Scientist: The target is a peptidase S74 domain-containing protein from Streptomycetaceae, possibly just one domain of it: MRIFRRRSRTADRGDPARLRAETRESSGVAPVGPVNGYAVLETVAALPISTWRYLWEPEGVRHLGPMAQDWHAAFGFNQDDTTIPVVDGLGVALVCIQALHRRVEELTAEMDRLRQAASVNTSGAA

The starting minibinder has 82 residues: GTVNVEVIVKFKAGDRPKRARATAPIEAKSMDELKRKSQRYASEVMRKALRKEGLDPSEVPVDIEIGADAAQLAALLASEAQ

Structure prediction before any mutation:
Amino acid sequence: MRIFRRRSRTADRGDPARLRAETRESSGVAPVGPVNGYAVLETVAALPISTWRYLWEPEGVRHLGPMAQDWHAAFGFNQDDTTIPVVDGLGVALVCIQALHRRVEELTAEMDRLRQAASVNTSGAA
Amino acid sequence: GTVNVEVIVKFKAGDRPKRARATAPIEAKSMDELKRKSQRYASEVMRKALRKEGLDPSEVPVDIEIGADAAQLAALLASEAQ
């Protein structure tokens, strides 16, 4: 992103790239076209995930997830790098769930093809 | 007000348990602000500790404890409640 990366857009981010027409014609959020679920999934897989506890809170109160700055560095959905909006976190999680569902379907189909190939080979080898 | 915060980052390097500890004064006007700033500080401490060990933060389970001076916390809560 710069779009690829050179520059440009990333900013308006403070940069004018956001005002460019065509890439520019993106009316959605970050992606120019439909959201790429596999790319989002890989981004989530690279996020540091931790647990933390504030010692002044009851001992059973614990937290799990990425820290806000790591989230903003990875996605950049909004201008506030001190919080992760719940709706954006849920949106990313739903995209990842759909991508994983598709990947499971693809792997299942490939396993079925390999089983068929192995079954034919066994019959031919006898 | 100022709240002295202590962060303890716990993780494993191989099979060895490791801890990193750091402290900083944090200026906050509310509990929410203190938590946000403490999380930012904790992330910095974690990244430094893992980098020192050559570990990837995305692959190493990390548990973090965030403590604060009790009197300064009480003062913050009192000022927040008005």
């Amino acid at each position: 992103m710069r779009i690829f990366r050179r520059r440009s857009r990333t900013a308006d981010r403070g940069d004018p790239a956001r005002l460019r027409a065509e890439t520019r014609e993106s009316s959605g959020v970050a992606p120019v076209g439909p959201v790429n679920g596999y790319a989002v999934l890989e981004t989530v897989a690279a996020l540091p995930i931790s647990t933390w506890r504030y010692l002044w809170e009851p001992e059973g109160v614990r937290h799990l997830g990425p820290m806000a700055q790591d989230w903003h560095a990875a996605f950049g959905f909004n201008q506030d790098d001190t919080t992760i909006p719940v709706v954006d976190g849920l949106g990313v999680a739903l995209v990842c769930i759909q991508a994983l569902h598709r990947r499971v379907e693809e792997l299942t189909a490939e396993m079925d093809r390999l089983r068929q190939a192995a079954s034919v080979n066994t019959s031919g080898a006898a | 007000g100022t709240v002295n915060v202590e962060v303890i980052v716990k993780f494993k390097a191989g099979d060895r348990p490791k801890r990193a500890r750091a402290t900083a004064p944090i200026e906050a006007k509310s509990m929410d602000e203190l938590k946000r700033k403490s999380q930012r500080y904790a992330s910095e401490v974690m990244r430094k500790a893992l980098r020192k060990e050559g570990l990837d933060p995305s692959e190493v389970p990390v548990d973090i404890e965030i403590g604060a001076d009790a009197a300064q916390l009480a003062a913050l809560l009192a000022s927040e409640a008005q």

Where do they meet?

Colleague: All structures and binding effects here are predictions, not laboratory measurements. The binder's third strand pairs its backbone with target T51, R53 and L55. Its first helix lies across target W52, Y54 and M67 and offers positive charges to E57, D70 and D81. Several nonpolar binder side chains gather around target W56.

Scientist: What does Q39I/I64E do, in the first helix and third strand?

Colleague: Computed binding goes down sharply. Binder Q39 originally hydrogen-bonds to target Y54, and both it and I64 touch target W52. The new design cannot be placed reliably. Burying a charge beside tryptophan may be costly, but either swap could be responsible.

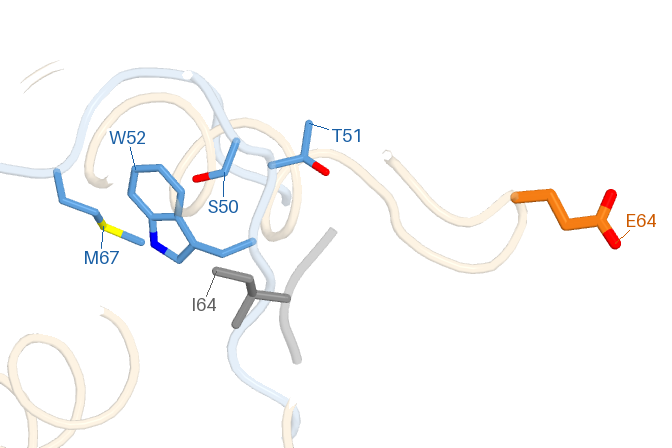
I64E laid onto the earlier pose near target T51, W52 and M67, with the old side chain gray, the new orange and target residues blue. The close-ups each come from a single predicted structure, whose polar contacts are dashed; the discussion ignores those that don't recur across predictions.

Scientist: And K35R/R47H, both in the first helix?

Colleague: Computed binding goes up, making this the current lead. Arginine keeps lysine's contact with target Y54 and its salt bridge to E57. Histidine trades a salt bridge to target D70 for a hydrogen bond and packing, perhaps a closer fit, though the swaps' effects aren't separated.

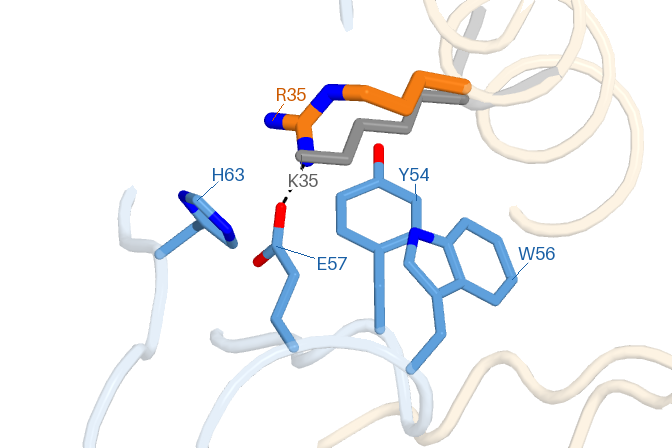
K35R beside target Y54, W56 and E57.

Scientist: How about S58M/I66L on that lead?

Colleague: Computed binding falls. The loop methionine reaches beyond target A46 to L47 and P48. Leucine preserves the strand pairing and the contact with target Y54, but exchanges W56 for W52. Leaving W56 may cost more than the loop gains.

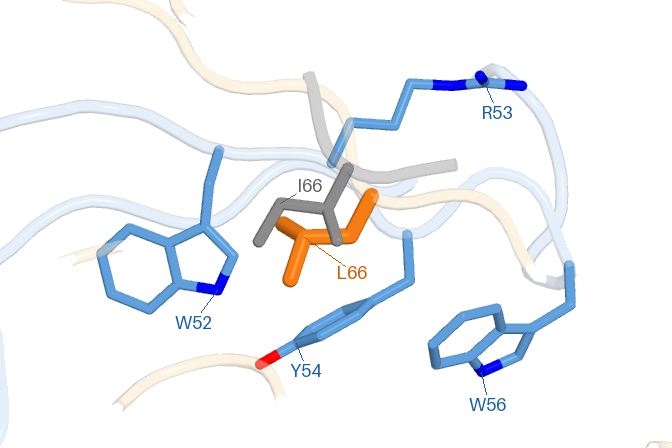
I66L among target W52, Y54 and W56.

Scientist: What happens with R35L/Q39V/P57I?

Colleague: There is a large drop in computed binding. No dependable arrangement emerges, so the new contacts are unknown. Leucine cannot form the salt bridge to target E57, nor valine the hydrogen bond to target A68's backbone, and the loop loses its proline against target P48. Any of these could contribute.

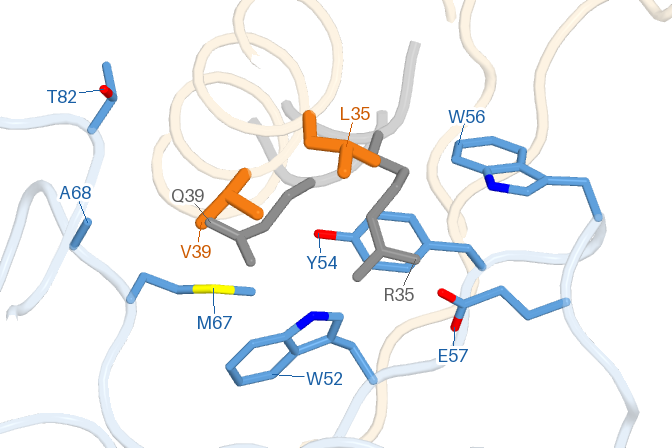
Q39V and R35L with target Y54, E57, M67 and A68.

Scientist: And A42L/D63E?

Colleague: That takes computed binding down. Helix position 42 goes from grazing target M67 to grazing W52. On the strand, glutamate keeps the salt bridge to target R62 but loses the hydrogen bond to T51, while binder V62 leaves target S50. Side-chain length may matter as well as charge.

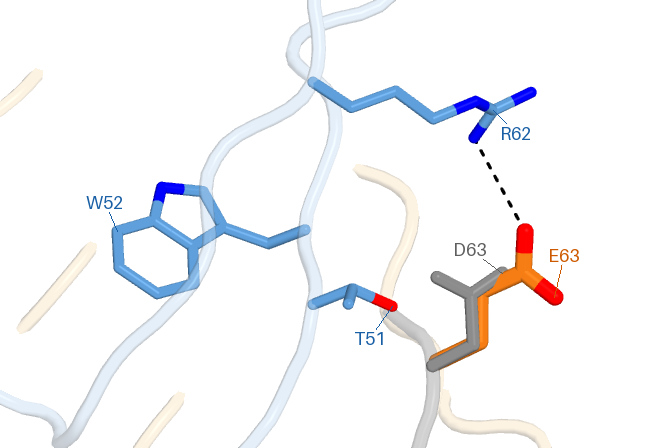
D63E near target T51 and R62.

Scientist: What about R35K/R36Q/L73F?

Colleague: Computed binding holds about level, so the lead stays. Lysine still pairs with target E57, and phenylalanine in the second helix still meets target W56. Glutamine touches target T82 without arginine's hydrogen bond, which seems dispensable in this combination.

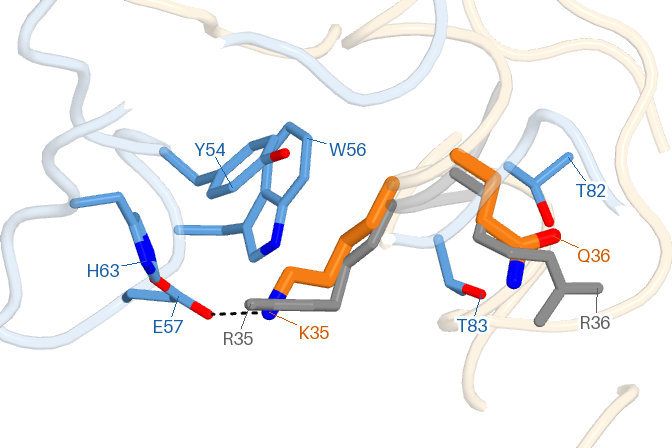
R35K and R36Q beside target Y54, E57 and T82.

Scientist: How does P57A/D63T fare?

Colleague: Its computed binding goes down. The loop alanine still rests on target P48. Threonine keeps the hydrogen bond to target T51 but has no charge for R62. Taken with the glutamate design, this suggests aspartate is useful because it serves both partners.

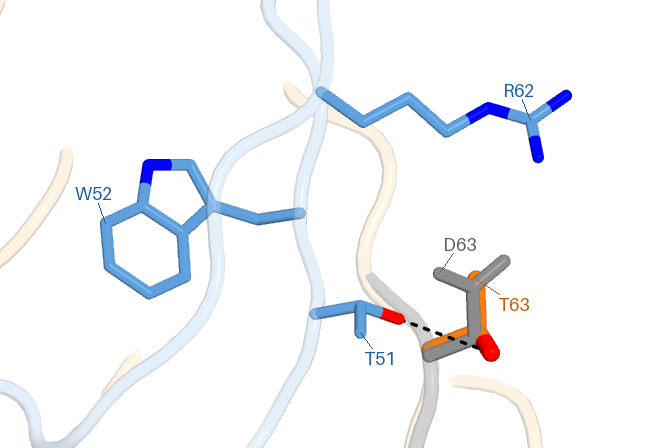
D63T near target T51 and R62.

Scientist: And Y41T/V45T, in the first helix?

Colleague: Computed binding rises, and both swaps join the current lead. Neither position steadily touches the target, before or after. Elsewhere, binder Q39 regains its starting hydrogen bond to target Y54, and binder A42 meets target M67. The threonines may help the helix settle, but no direct contact explains the gain.

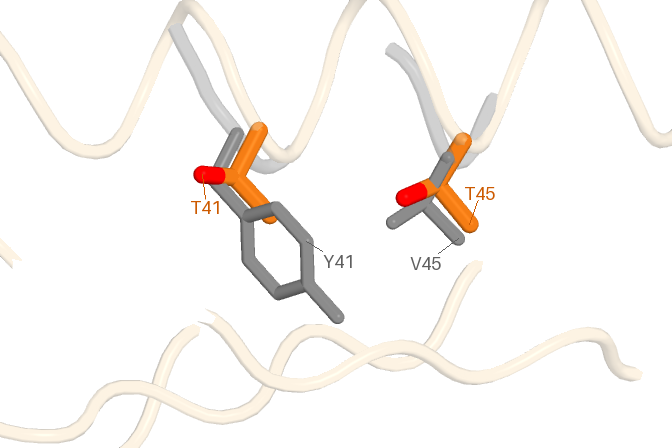
Y41T and V45T, with no target residue close enough to draw.

Scientist: What does Q39H/V62I do?

Colleague: It leaves computed binding essentially unchanged and isn't kept. Histidine reproduces glutamine's hydrogen bonds to target Y54 and A68, stays against M67 and adds W52. Its ability to donate and accept hydrogen bonds may explain the tolerance. Isoleucine retains valine's contact with target S50 and backbone pairing with T51.

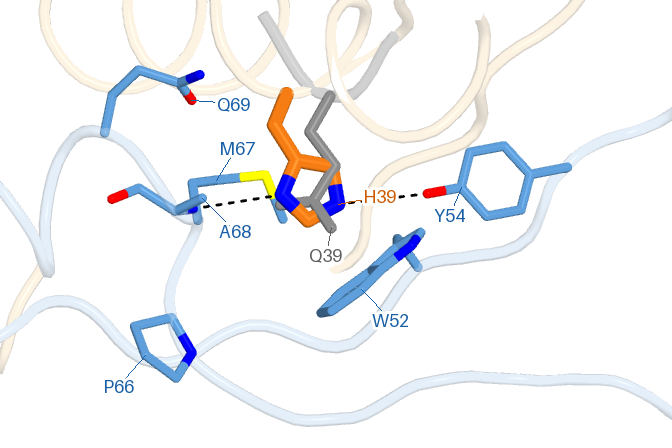
Q39H among target W52, Y54, M67 and A68.

Scientist: And R36L/D63L?

Colleague: Computed binding goes far down. The leucines touch target T82 and T51 respectively, but the hydrogen bonds to both vanish, along with the salt bridge to target R62. Binder V62 also leaves target S50. Since losing the T82 bond is tolerated in an earlier design, position 63 is the likelier cause.

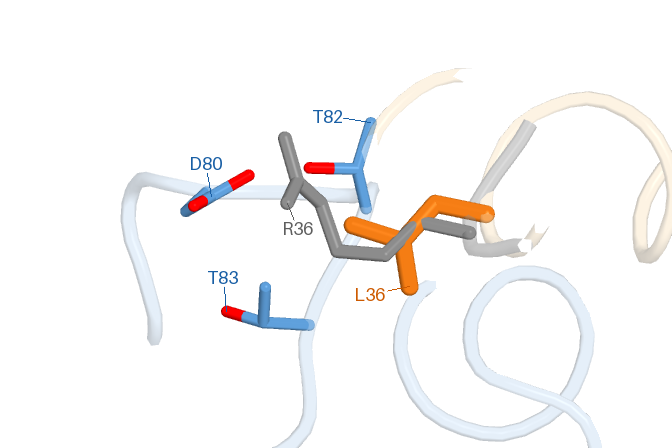
R36L near target D80, T82 and T83.

Scientist: What comes of R40W/L73V?

Colleague: A fall in computed binding. Tryptophan stays against target Q69 but loses arginine's backbone hydrogen bond there and its salt bridge to D81. The shorter valine hardly reaches target W56. Both helices give up contacts, so either swap could matter.

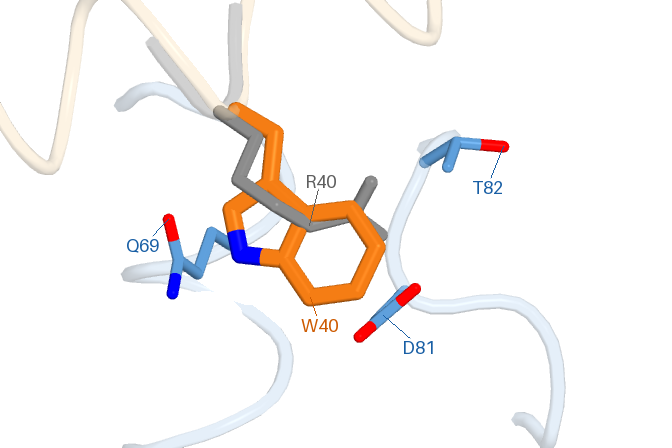
R40W beside target Q69 and D81.

Scientist: How about R40Y/H47Y/I64S?

Colleague: Computed binding goes down. Binder Y40 replaces the salt bridge to target D81 with a hydrogen bond, while binder Y47 still bonds to target D70 and adds P48. Serine maintains the backbone pairing but loses isoleucine's packing against target W52, which suggests the strand needs its nonpolar side chain too.

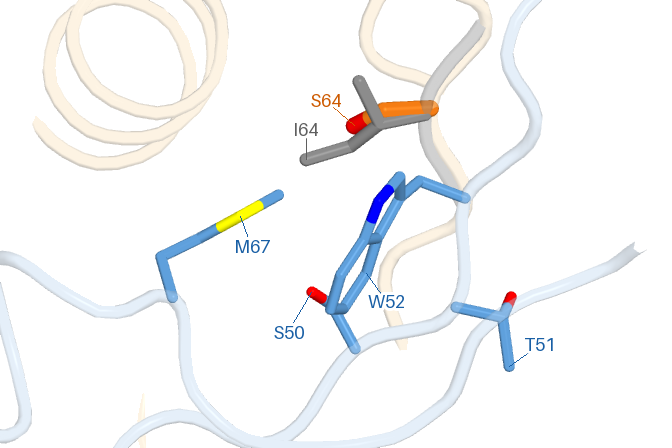
I64S near target T51, W52 and M67.

Scientist: And I26V/V62I/A70P?

Colleague: This design sends computed binding up and becomes the current lead. Positions 26, in the second strand, and 70, in the second helix, have no steady target contact either way. Binder I62 keeps the same partners, target S50 and T51. Binder R35 gains target W56 while binder A42 loses target M67. These contacts don't clearly explain the rise.

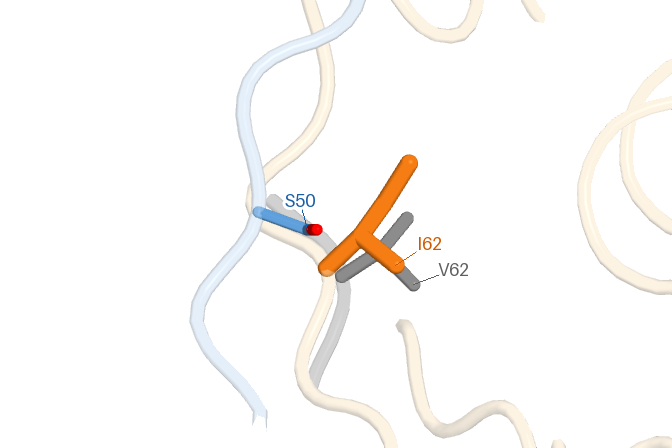
V62I beside target S50.

Scientist: What about I8T/K29E?

Colleague: Computed binding stays about where it is, and the lead stands. These positions, in the first strand and a loop, make no lasting target contact before or after. Binder R35 loses target W56, so that contact appears optional.

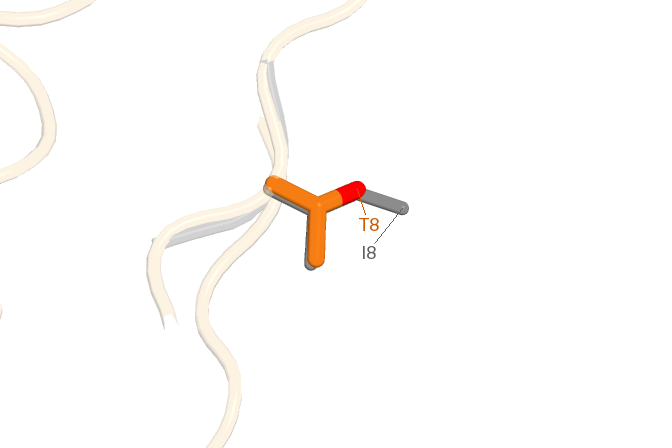
I8T, with no target residue close enough to draw.

Scientist: And R36Q/A42I?

Colleague: Here computed binding drops. Glutamine gives up the hydrogen bond to target T82 and shifts to T83. Isoleucine packs against target M67, but binder Q39 loses its bond to target Y54. Because R36Q is tolerated in another combination, added bulk at 42 may be disturbing the helix's fit.

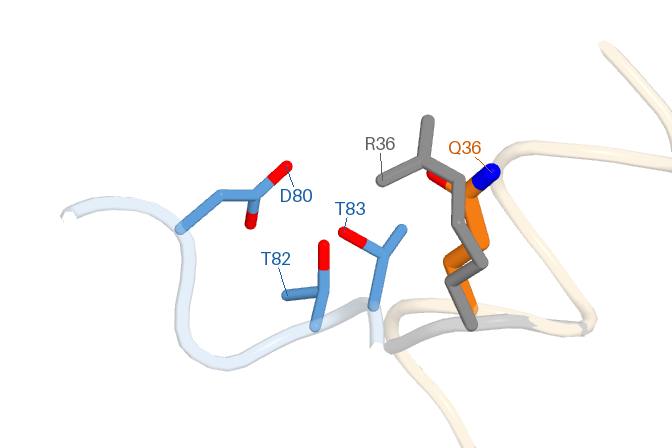
R36Q near target T82 and T83.

Scientist: What does M31W/S58I/D63S do?

Colleague: Computed binding goes down. Tryptophan in the first helix keeps methionine's contact with target W56, and the loop isoleucine touches target A45 as well as A46. Serine, however, only brushes target T51, losing both the hydrogen bond there and the salt bridge to R62, a plausible cause.

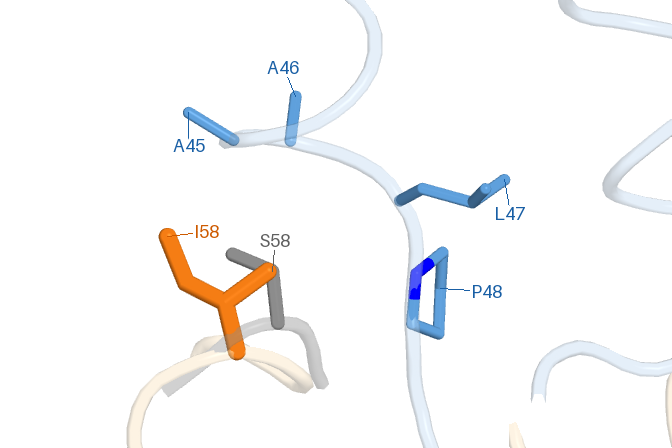
S58I beside target A45, A46 and P48.

Scientist: Which design is best overall?

Colleague: The one carrying I26V/K35R/Y41T/V45T/R47H/V62I/A70P, with computed binding far above the start and a confidently predicted interface: GTVNVEVIVKFKAGDRPKRARATAPVEAKSMDELRRKSQRTASETMHKALRKEGLDPSEVPIDIEIGADPAQLAALLASEAQ

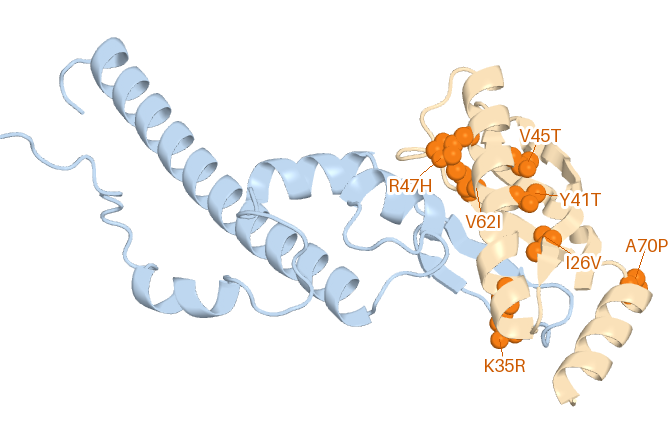
The final complex, with the target pale blue, the binder pale orange and side chains that differ from the start as orange spheres.

Scientist: So what does this target want from a binder?

Colleague: The predictions favor a strand paired with target T51, R53 and L55, with nonpolar binder I64 against target W52 and binder I66 against target Y54 and W56. Between them, they favor aspartate at 63, reaching both target T51 and R62. Every design replacing it has lower computed binding, though always alongside other swaps.

On the first helix, they favor a positive charge at 35 for target E57, arginine at 40 for target D81, glutamine or histidine at 39 for target Y54 and A68, and a hydrogen-bonding residue such as histidine at 47 for target D70. Nonpolar binder M31, L34 and L73 cover target W56. Positions outside the interface can matter too, as the threonine pair at 41 and 45 shows.

They disfavor designs that trade the polar partners at 35, 39, 40 or 63 for nonpolar ones, put a polar or charged residue at 64, or enlarge position 42.